User: The target is an SMI1/KNR4 family protein from Lysobacter.

Target sequence: MGFKEDLLQTGLVVEQEIEGCSQEEVDALAKSIGRPLPKAYVEFLLAMGRKAGDFMAGTDTFWRHLSWLQKTAERLVAERSAAPLPESAFVFYMHQGYEFGYFLLDEGDDPPVYQFVTMKARSERVTDSLTGYFNEMLKLFRE

Starting nanobody, numbered sequentially along the chain: DVQLQASGGGSVQAGGSLRLSCVASQNIFLFYYTGWYRQVPGSQRERVALIYDDTTRLAGSVEGRFTISRDNAKNSIYLQMNNLKPEDSAVYYCRAVYYRSYWGQGTQVTVSS

Computed backbone of the complex, before any changes:
């Protein structure tokens, strides 16, 4: 999937508003979690992992946010007395502490996306794949 | 299910002002984006204004004249339209996005010369 190309084709973002992570940054992230990242997530990070104009800008999903997303998600789950996230969970976005999305590192290269909604105190599977999740967000952004 | 109720349209002379309101049936801080769109018959709907967090975006044609805002306590999104021109005449729609688009019913704005 060409995430950057699809975003540019919307006409809502110009190329200078899009910045990917470097391969070195992606490798360091995988090393820090001790597990490989799904290929679909690596593609997102390389294409626009640092910024993407207004696309997903109302959420904490970019490189500068990732360092604290995991602990924040764990705190929100505990505050709601919900079951702990699976140990293979990787939180890749958070929307203002009201919800966060994650995938499981052991569910392949284009894993399903789960969403924890704090008001419901539970997770639900929201898309069958990470590329499907980003494509849906792009569709909503373009509309 | 989310419902949006837009109001505040009407007729006004060029140079005048109107304030559009859109009330959501759910807390508006749950939405990823909220905004205002307008449509003239036979044309595509165009985005006029977008708001998320503390960031606002206005279409170039209305920048400096329109302001978008929101009030989380009232579950409301507003479009303040100043120095209105005849080309601003359209049906205005509010929109909210949370895993899908929710649209208000349109409210007509008519600006006379």
């Amino acid at each position: 999937m060409g995430f950057k190309e699809d975003l540019l084709q919307t006409g809502l973002v110009v190329e200078q508003e899009i910045e990917g992570c470097s391969q070195e940054e992606v490798d360091a992230l995988a090393k820090s979690i001790g597990r490989p990242l799904p290929k679909a997530y690596v593609e997102f990070l390389l294409a626009m992992g640092r910024k993407a104009g207004d696309f997903m800008a109302g959420t904490d999903t970019f490189w500068r946010h990732l360092s604290w997303l995991q602990k924040t998600a764990e705190r929100l789950v505990a505050e709601r007395s919900a079951a702990p996230l699976p140990e293979s969970a990787f939180v890749f976005y958070m929307h203002q502490g009201y919800e966060f999305g994650y995938f499981l590192l052991d569910e392949g290269d284009d894993p399903p996306v789960y969403q924890f909604v704090t008001m419901k105190a539970r997770s639900e599977r929201v898309t069958d794949s990470l590329t499907g999740y980003f494509n849906e967000m792009l569709k909503l952004f373009r509309e | 299910d989310v419902q949006l109720q837009a109001s505040g349209g009407g007729s006004v002379q060029a140079g005048g002002s109107l304030r559009l309101s859109c009330v959501a049936s759910q807390n508006i801080f749950l939405f990823y984006y909220t905004g205002w769109y307008r449509q003239v018959p036979g044309s595509q709907r165009e985005r006029v204004a977008l708001i998320y967090d503390d960031t606002t975006r206005l279409a170039g044609s209305v920048e400096g004249r329109f302001t978008i805002s929101r009030d989380n306590a009232k579950n409301s999104i507003y479009l303040q339209m100043n120095n209105l021109k005849p080309e601003d005449s359209a049906v205005y729609y509010c929109r909210a996005v949370y895993y899908r688009s929710y649209w208000g019913q349109g409210t007509q704005v008519t600006v006379s010369s």

Advisor: All structures and binding changes here are computed predictions, not experimental observations.

User: The binder's Tyr52, in CDR2, hydrogen-bonds to the target's Asp54 and rests against Asp54, Ala57 and Gly58. Does Tyr52Glu strengthen binding?

Advisor: No, predicted binding is far weaker than for the starting design, our first template. The mutant has no reliable placement on the target. Glutamate removes the ring and probably brings a repelling charge toward Asp54.

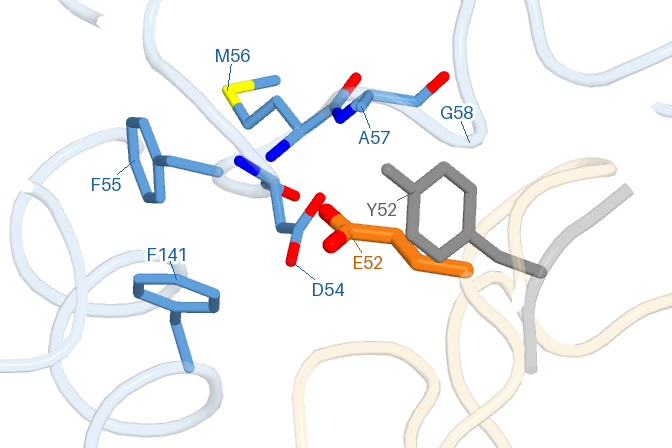
Tyr52Glu, overlaid on the template's pose near target residues Asp54, Ala57 and Gly58, with the old side chain gray, the new one orange and the target blue. Throughout, dashed lines are the polar contacts of just the one model drawn; the text follows the consensus of the predictions, so the two can differ.

User: How does Tyr52Ser, at the same site, compare with the template in affinity?

Advisor: It is predicted to fall far short, with an uncertain binding mode. Serine is neutral, so repulsion cannot explain both results. The shared problem is probably loss of the ring's reach and flat surface.

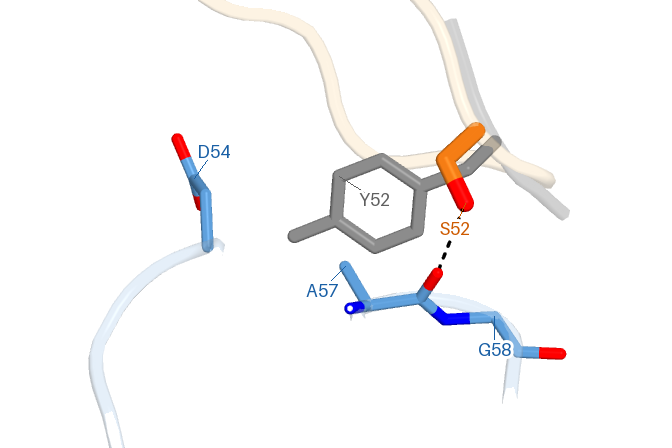
Tyr52Ser beside the target's Asp54, Ala57 and Gly58.

User: Binder Phe29 in CDR1 touches the target's Tyr98 and makes a backbone hydrogen bond to its His95. Binder Asp53 in CDR2 bonds to the target's Gln96, and Arg95 in CDR3 bonds to the backbone of Leu140 and Glu143 and forms a salt bridge with Glu143. Predict the consequence of Phe29Tyr + Asp53Asn + Arg95Ile.

Advisor: Probably much weaker engagement, and the complex cannot be modelled with confidence. Isoleucine cannot replace arginine's charge or side-chain hydrogen bonds, which makes it a suspect, but the three swaps are not separated.

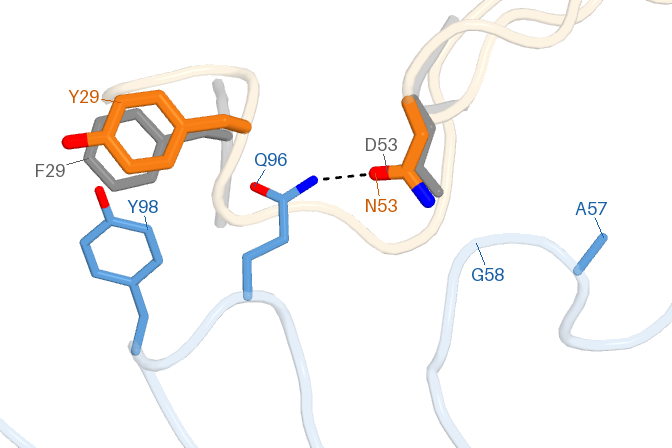
Phe29Tyr and Asp53Asn with the target's Ala57, Gly58, Gln96 and Tyr98.

User: The binder's Tyr33, in CDR1, bonds to the backbone of target Asp54 and Met56 and leans on Phe141. With Tyr33Asn, does the binder hold on any differently?

Advisor: Yes, it is expected to lose much of its hold, and no clear arrangement emerges. Asparagine can form hydrogen bonds but is probably too short to reach that backbone.

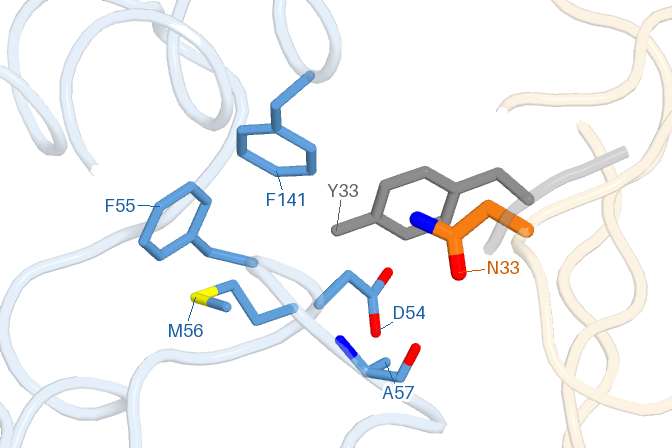
Tyr33Asn near the target's Asp54, Met56 and Phe141.

User: The binder's Arg57, in CDR2, lies against the target's Asp54 in a salt bridge. Does Arg57Ser strengthen binding?

Advisor: No, computed binding gets much weaker, and the binder's position becomes doubtful. Serine is short and uncharged, so Asp54 presumably loses an important partner.

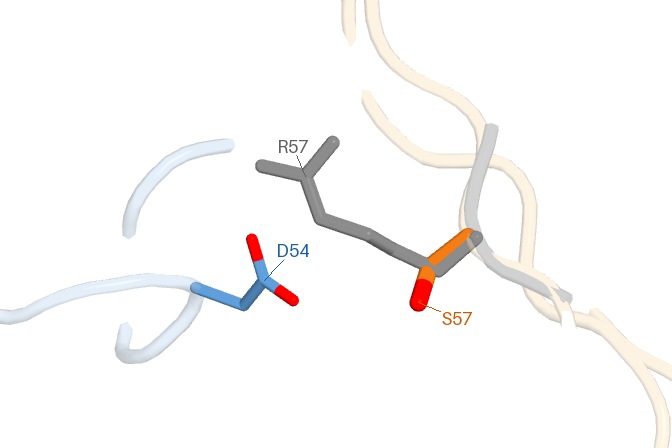
Arg57Ser, superimposed on the template's pose, with the target's Asp54.

User: The binder's Tyr32, in CDR1, contacts the target's Thr59, His95, Glu99 and Met137, with a hydrogen bond to Glu99. How does Tyr32Thr compare with the template?

Advisor: Its predicted affinity is far lower, with no dependable pose. Threonine keeps a hydroxyl but probably cannot span the four residues that the ring brings together.

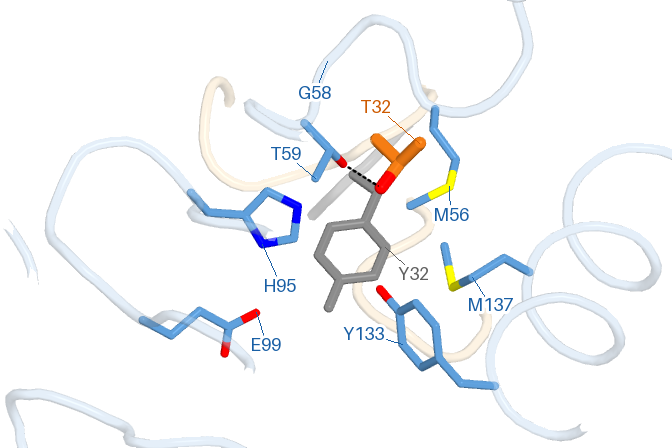
Tyr32Thr among the target's Thr59, His95, Glu99 and Met137.

User: Binder Phe29 touches the target's His95 and Tyr98, Asp53 bonds to its Gln96, and Val97 in CDR3 meets its Leu140. What do you predict for Phe29Gly + Asp53Ser + Val97Leu?

Advisor: Probably stronger engagement, and this mutant becomes the template. Gly29 keeps the backbone bond to His95, Ser53 has no lasting target contact, and Leu97 still meets Leu140. Binder Asn27 gains a hydrogen bond to the target's Tyr98, while binder Phe31 loses its backbone bond to His95 and Tyr33 leaves Phe141. Glycine may let CDR1 resettle, and leucine may fit Leu140 better, but no single swap can be credited.

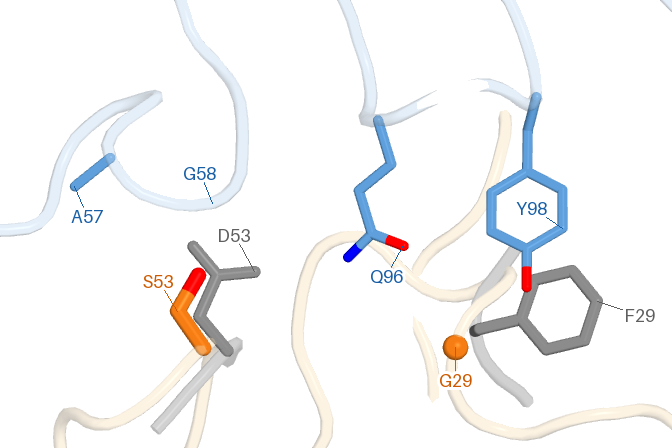
Phe29Gly and Asp53Ser with the target's Ala57, Gly58, Gln96 and Tyr98.

User: In this template, the binder's Tyr99 in CDR3 lies against the target's Gln115 and hydrogen-bonds to it. Does Tyr99Gln change the hold?

Advisor: Yes, it is modelled to hold on better, so the swap joins the template. Gln99 keeps both interactions with Gln115 and adds a hydrogen bond to the target's Glu99. A flexible amide that both donates and accepts hydrogen bonds may suit this polar patch better than a ring.

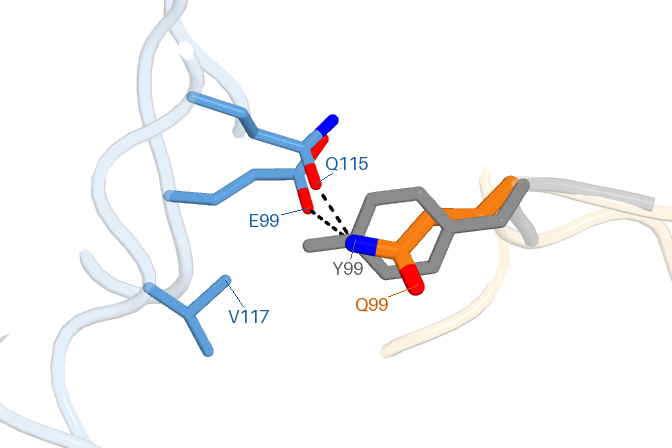
Tyr99Gln beside the target's Glu99, Gln115 and Val117.

User: Binder Tyr52 still bonds to the target's Asp54 and covers Ala57 and Gly58. Does Tyr52Glu strengthen binding in the updated template?

Advisor: No, predicted binding is again far weaker, without a trustworthy pose. The swaps elsewhere do not seem to make that ring dispensable.

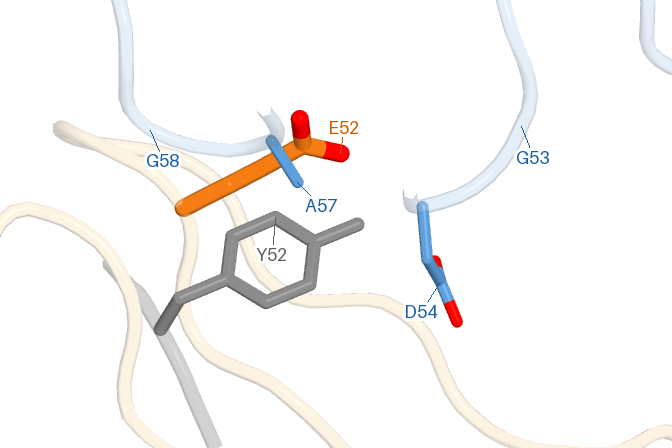
Tyr52Glu near the target's Gly53, Asp54, Ala57 and Gly58.

User: Binder Leu30 in CDR1 touches the target's Tyr98 and makes a backbone bond to its His95. Binder Tyr32 contacts Thr59, His95 and Glu99, and Arg95 holds Leu140's backbone and Glu143. How does Leu30Val + Tyr32Asn + Arg95Leu compare with the template?

Advisor: It is predicted to fall far behind, and its placement is unresolved. Shrinking Tyr32 echoes the threonine result, and leucine cannot form Arg95's salt bridge. Either could matter, and the effect of Leu30Val is unknown.

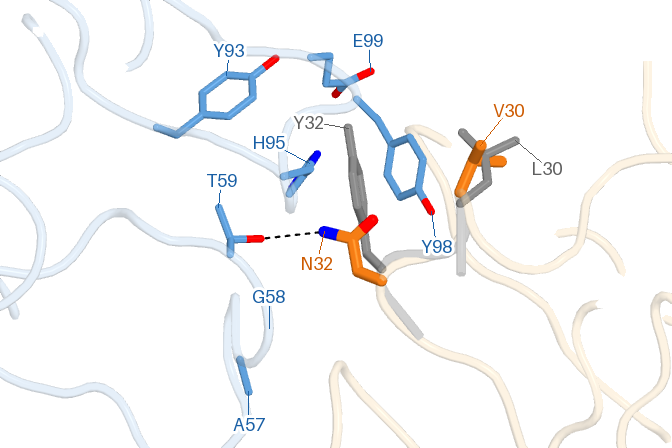
Tyr32Asn and Leu30Val with the target's Thr59, His95, Tyr98 and Glu99.

User: The binder's Leu97 sits against the target's Leu140. Predict the consequence of Leu97Thr.

Advisor: Probably weaker engagement, so leucine stays. Thr97 still touches Leu140, but a smaller, partly polar side chain is likely a poorer match for that hydrophobic neighbour.

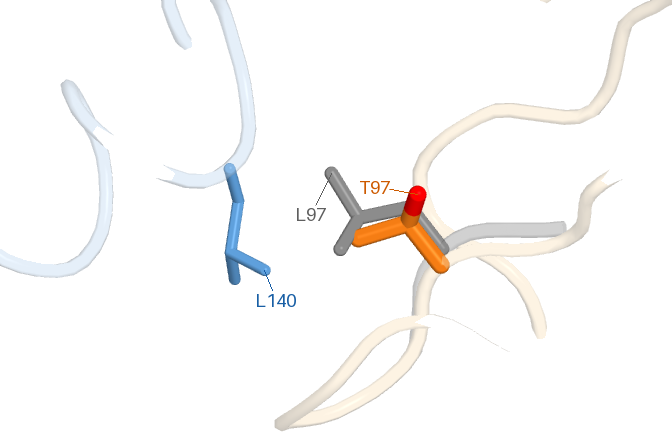
Leu97Thr next to the target's Leu140.

User: Binder Tyr33 now bonds to the backbone of target Asp54, Met56 and Ala57, and Tyr52 bonds to Asp54 and covers Ala57 and Gly58. The binder's Tyr98, in CDR3, lies against the target's His95 and Glu99, bonding to the latter. Does Tyr33His + Tyr52Trp + Tyr98Glu change the hold?

Advisor: Yes, the computed hold is much poorer, and the binder shifts. His33 keeps only the Ala57 bond, Trp52 covers Ala57 and Gly58 but loses Asp54, and Glu98 just grazes Leu140. Binder Gly29 and Leu30 lose their bonds to His95, and new contacts, including a salt bridge from framework Arg47 to Asp54, do not compensate. The tyrosine hydroxyls at 33 and 52 may matter as well as the rings, though no swap is isolated.

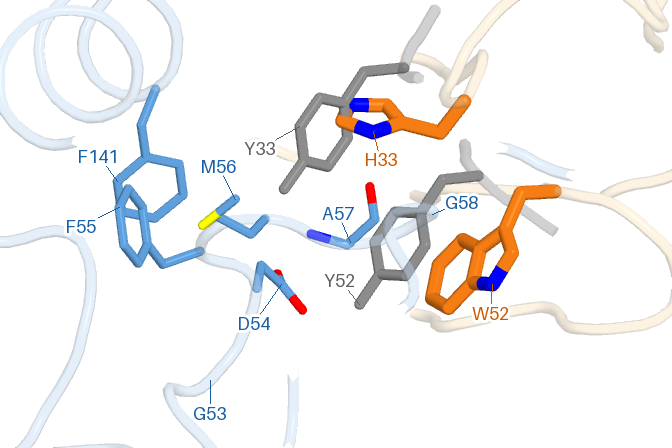
Tyr52Trp and Tyr33His along the target's Gly53 to Gly58, with Phe141.

User: The template's Tyr98 still contacts the target's His95 and Glu99. Does Tyr98Asp strengthen binding?

Advisor: Yes, it is predicted to, and it enters the template. Asp98 only brushes the target's Met137 and Leu140, so its own contacts do not explain the gain. Binder Tyr32 adds contacts with Gly58 and Met137, and the backbone bond to His95 passes from Leu30 to Phe31. Binder Gln99 loses its bond to Glu99, and framework Tyr37 its bond to Glu143. Removing the bulky ring may let CDR1 settle more closely.

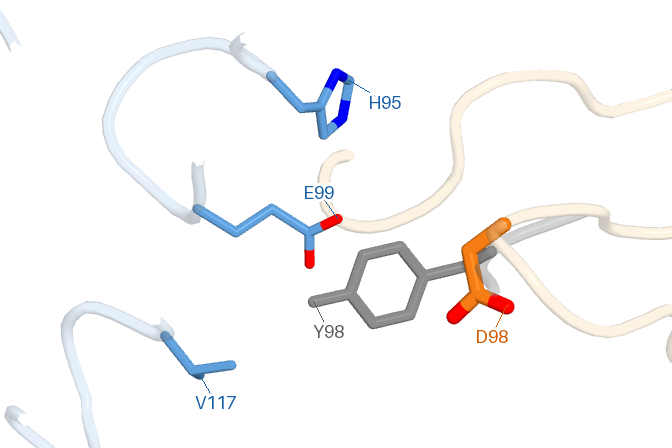
Tyr98Asp with the target's His95, Glu99 and Val117.

User: Binder Tyr32 now contacts the target's Gly58, Thr59, His95, Glu99 and Met137, Arg57 pairs with Asp54, and Leu97 meets Leu140. How does Tyr32Trp + Arg57Pro + Leu97Val compare with the template?

Advisor: Its expected affinity is far lower, with no convincing pose. Tryptophan may crowd the site, proline removes the salt bridge and constrains the backbone, and valine has less reach. Their shares cannot be told apart.

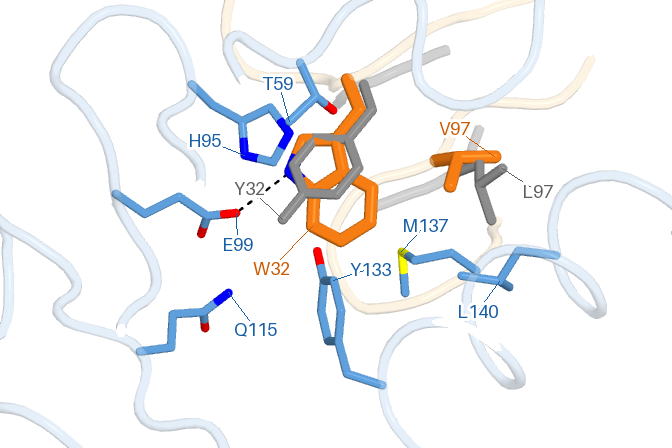
Tyr32Trp and Leu97Val with the target's Thr59, His95, Glu99, Met137 and Leu140.

User: Binder Tyr33 now bonds to the backbone of target Asp54, Met56, Ala57 and Gly58, and rests on Gly58. What do you predict for Tyr33Ile?

Advisor: Probably far weaker engagement, with the binder's position uncertain. Isoleucine's side chain cannot hydrogen-bond. Together with asparagine's result, this suggests the site needs both length and a polar tip.

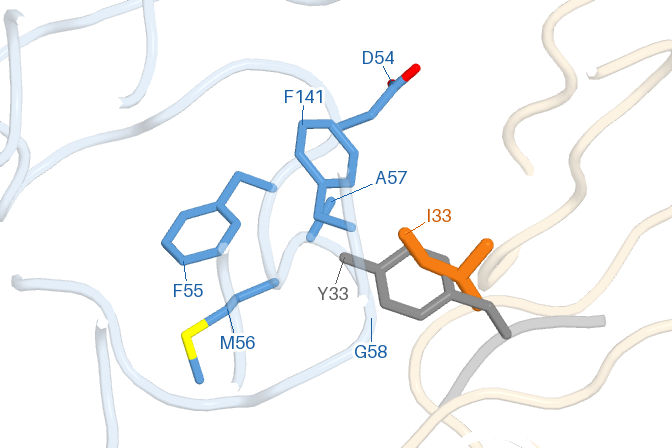
Tyr33Ile near the target's Asp54 to Gly58 and Phe141.

User: Which design is best overall, and what does this target want?

Advisor: The best carries Phe29Gly + Asp53Ser + Val97Leu + Tyr98Asp + Tyr99Gln. It has a confidently modelled interface and is predicted to bind far better than the start.

Final sequence: DVQLQASGGGSVQAGGSLRLSCVASQNIGLFYYTGWYRQVPGSQRERVALIYSDTTRLAGSVEGRFTISRDNAKNSIYLQMNNLKPEDSAVYYCRALDQRSYWGQGTQVTVSS

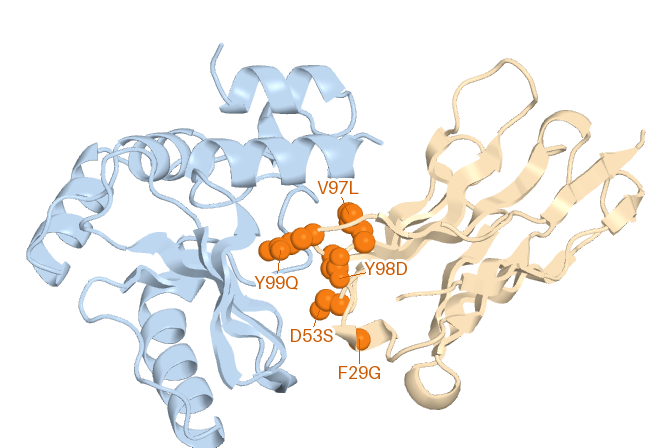
The final complex, with the target pale blue, the binder pale orange and the changed side chains as orange spheres.

The predictions favor three binder tyrosines: Tyr32 between the target's Thr59, His95, Glu99 and Met137, Tyr33 bonding to the backbone from Asp54 to Gly58, and Tyr52 over Asp54, Ala57 and Gly58. They also favor positive charges facing the target's acids, with Arg57 at Asp54 and probably Arg95 at Glu143, although Arg95 changes only in combinations.

In the binder's CDR3, they prefer hydrophobic leucine at 97 against the target's Leu140, small aspartate at 98, and glutamine at 99, which ends up bonding to the target's Tyr93 and Gln115 and touching Tyr133. Gly29 and Ser53 are supported only together with Leu97, in a design that keeps CDR1's backbone bonded to the target's His95. The predictions argue against shrinking the three tyrosines, removing the arginines' charges, or putting polar threonine at 97.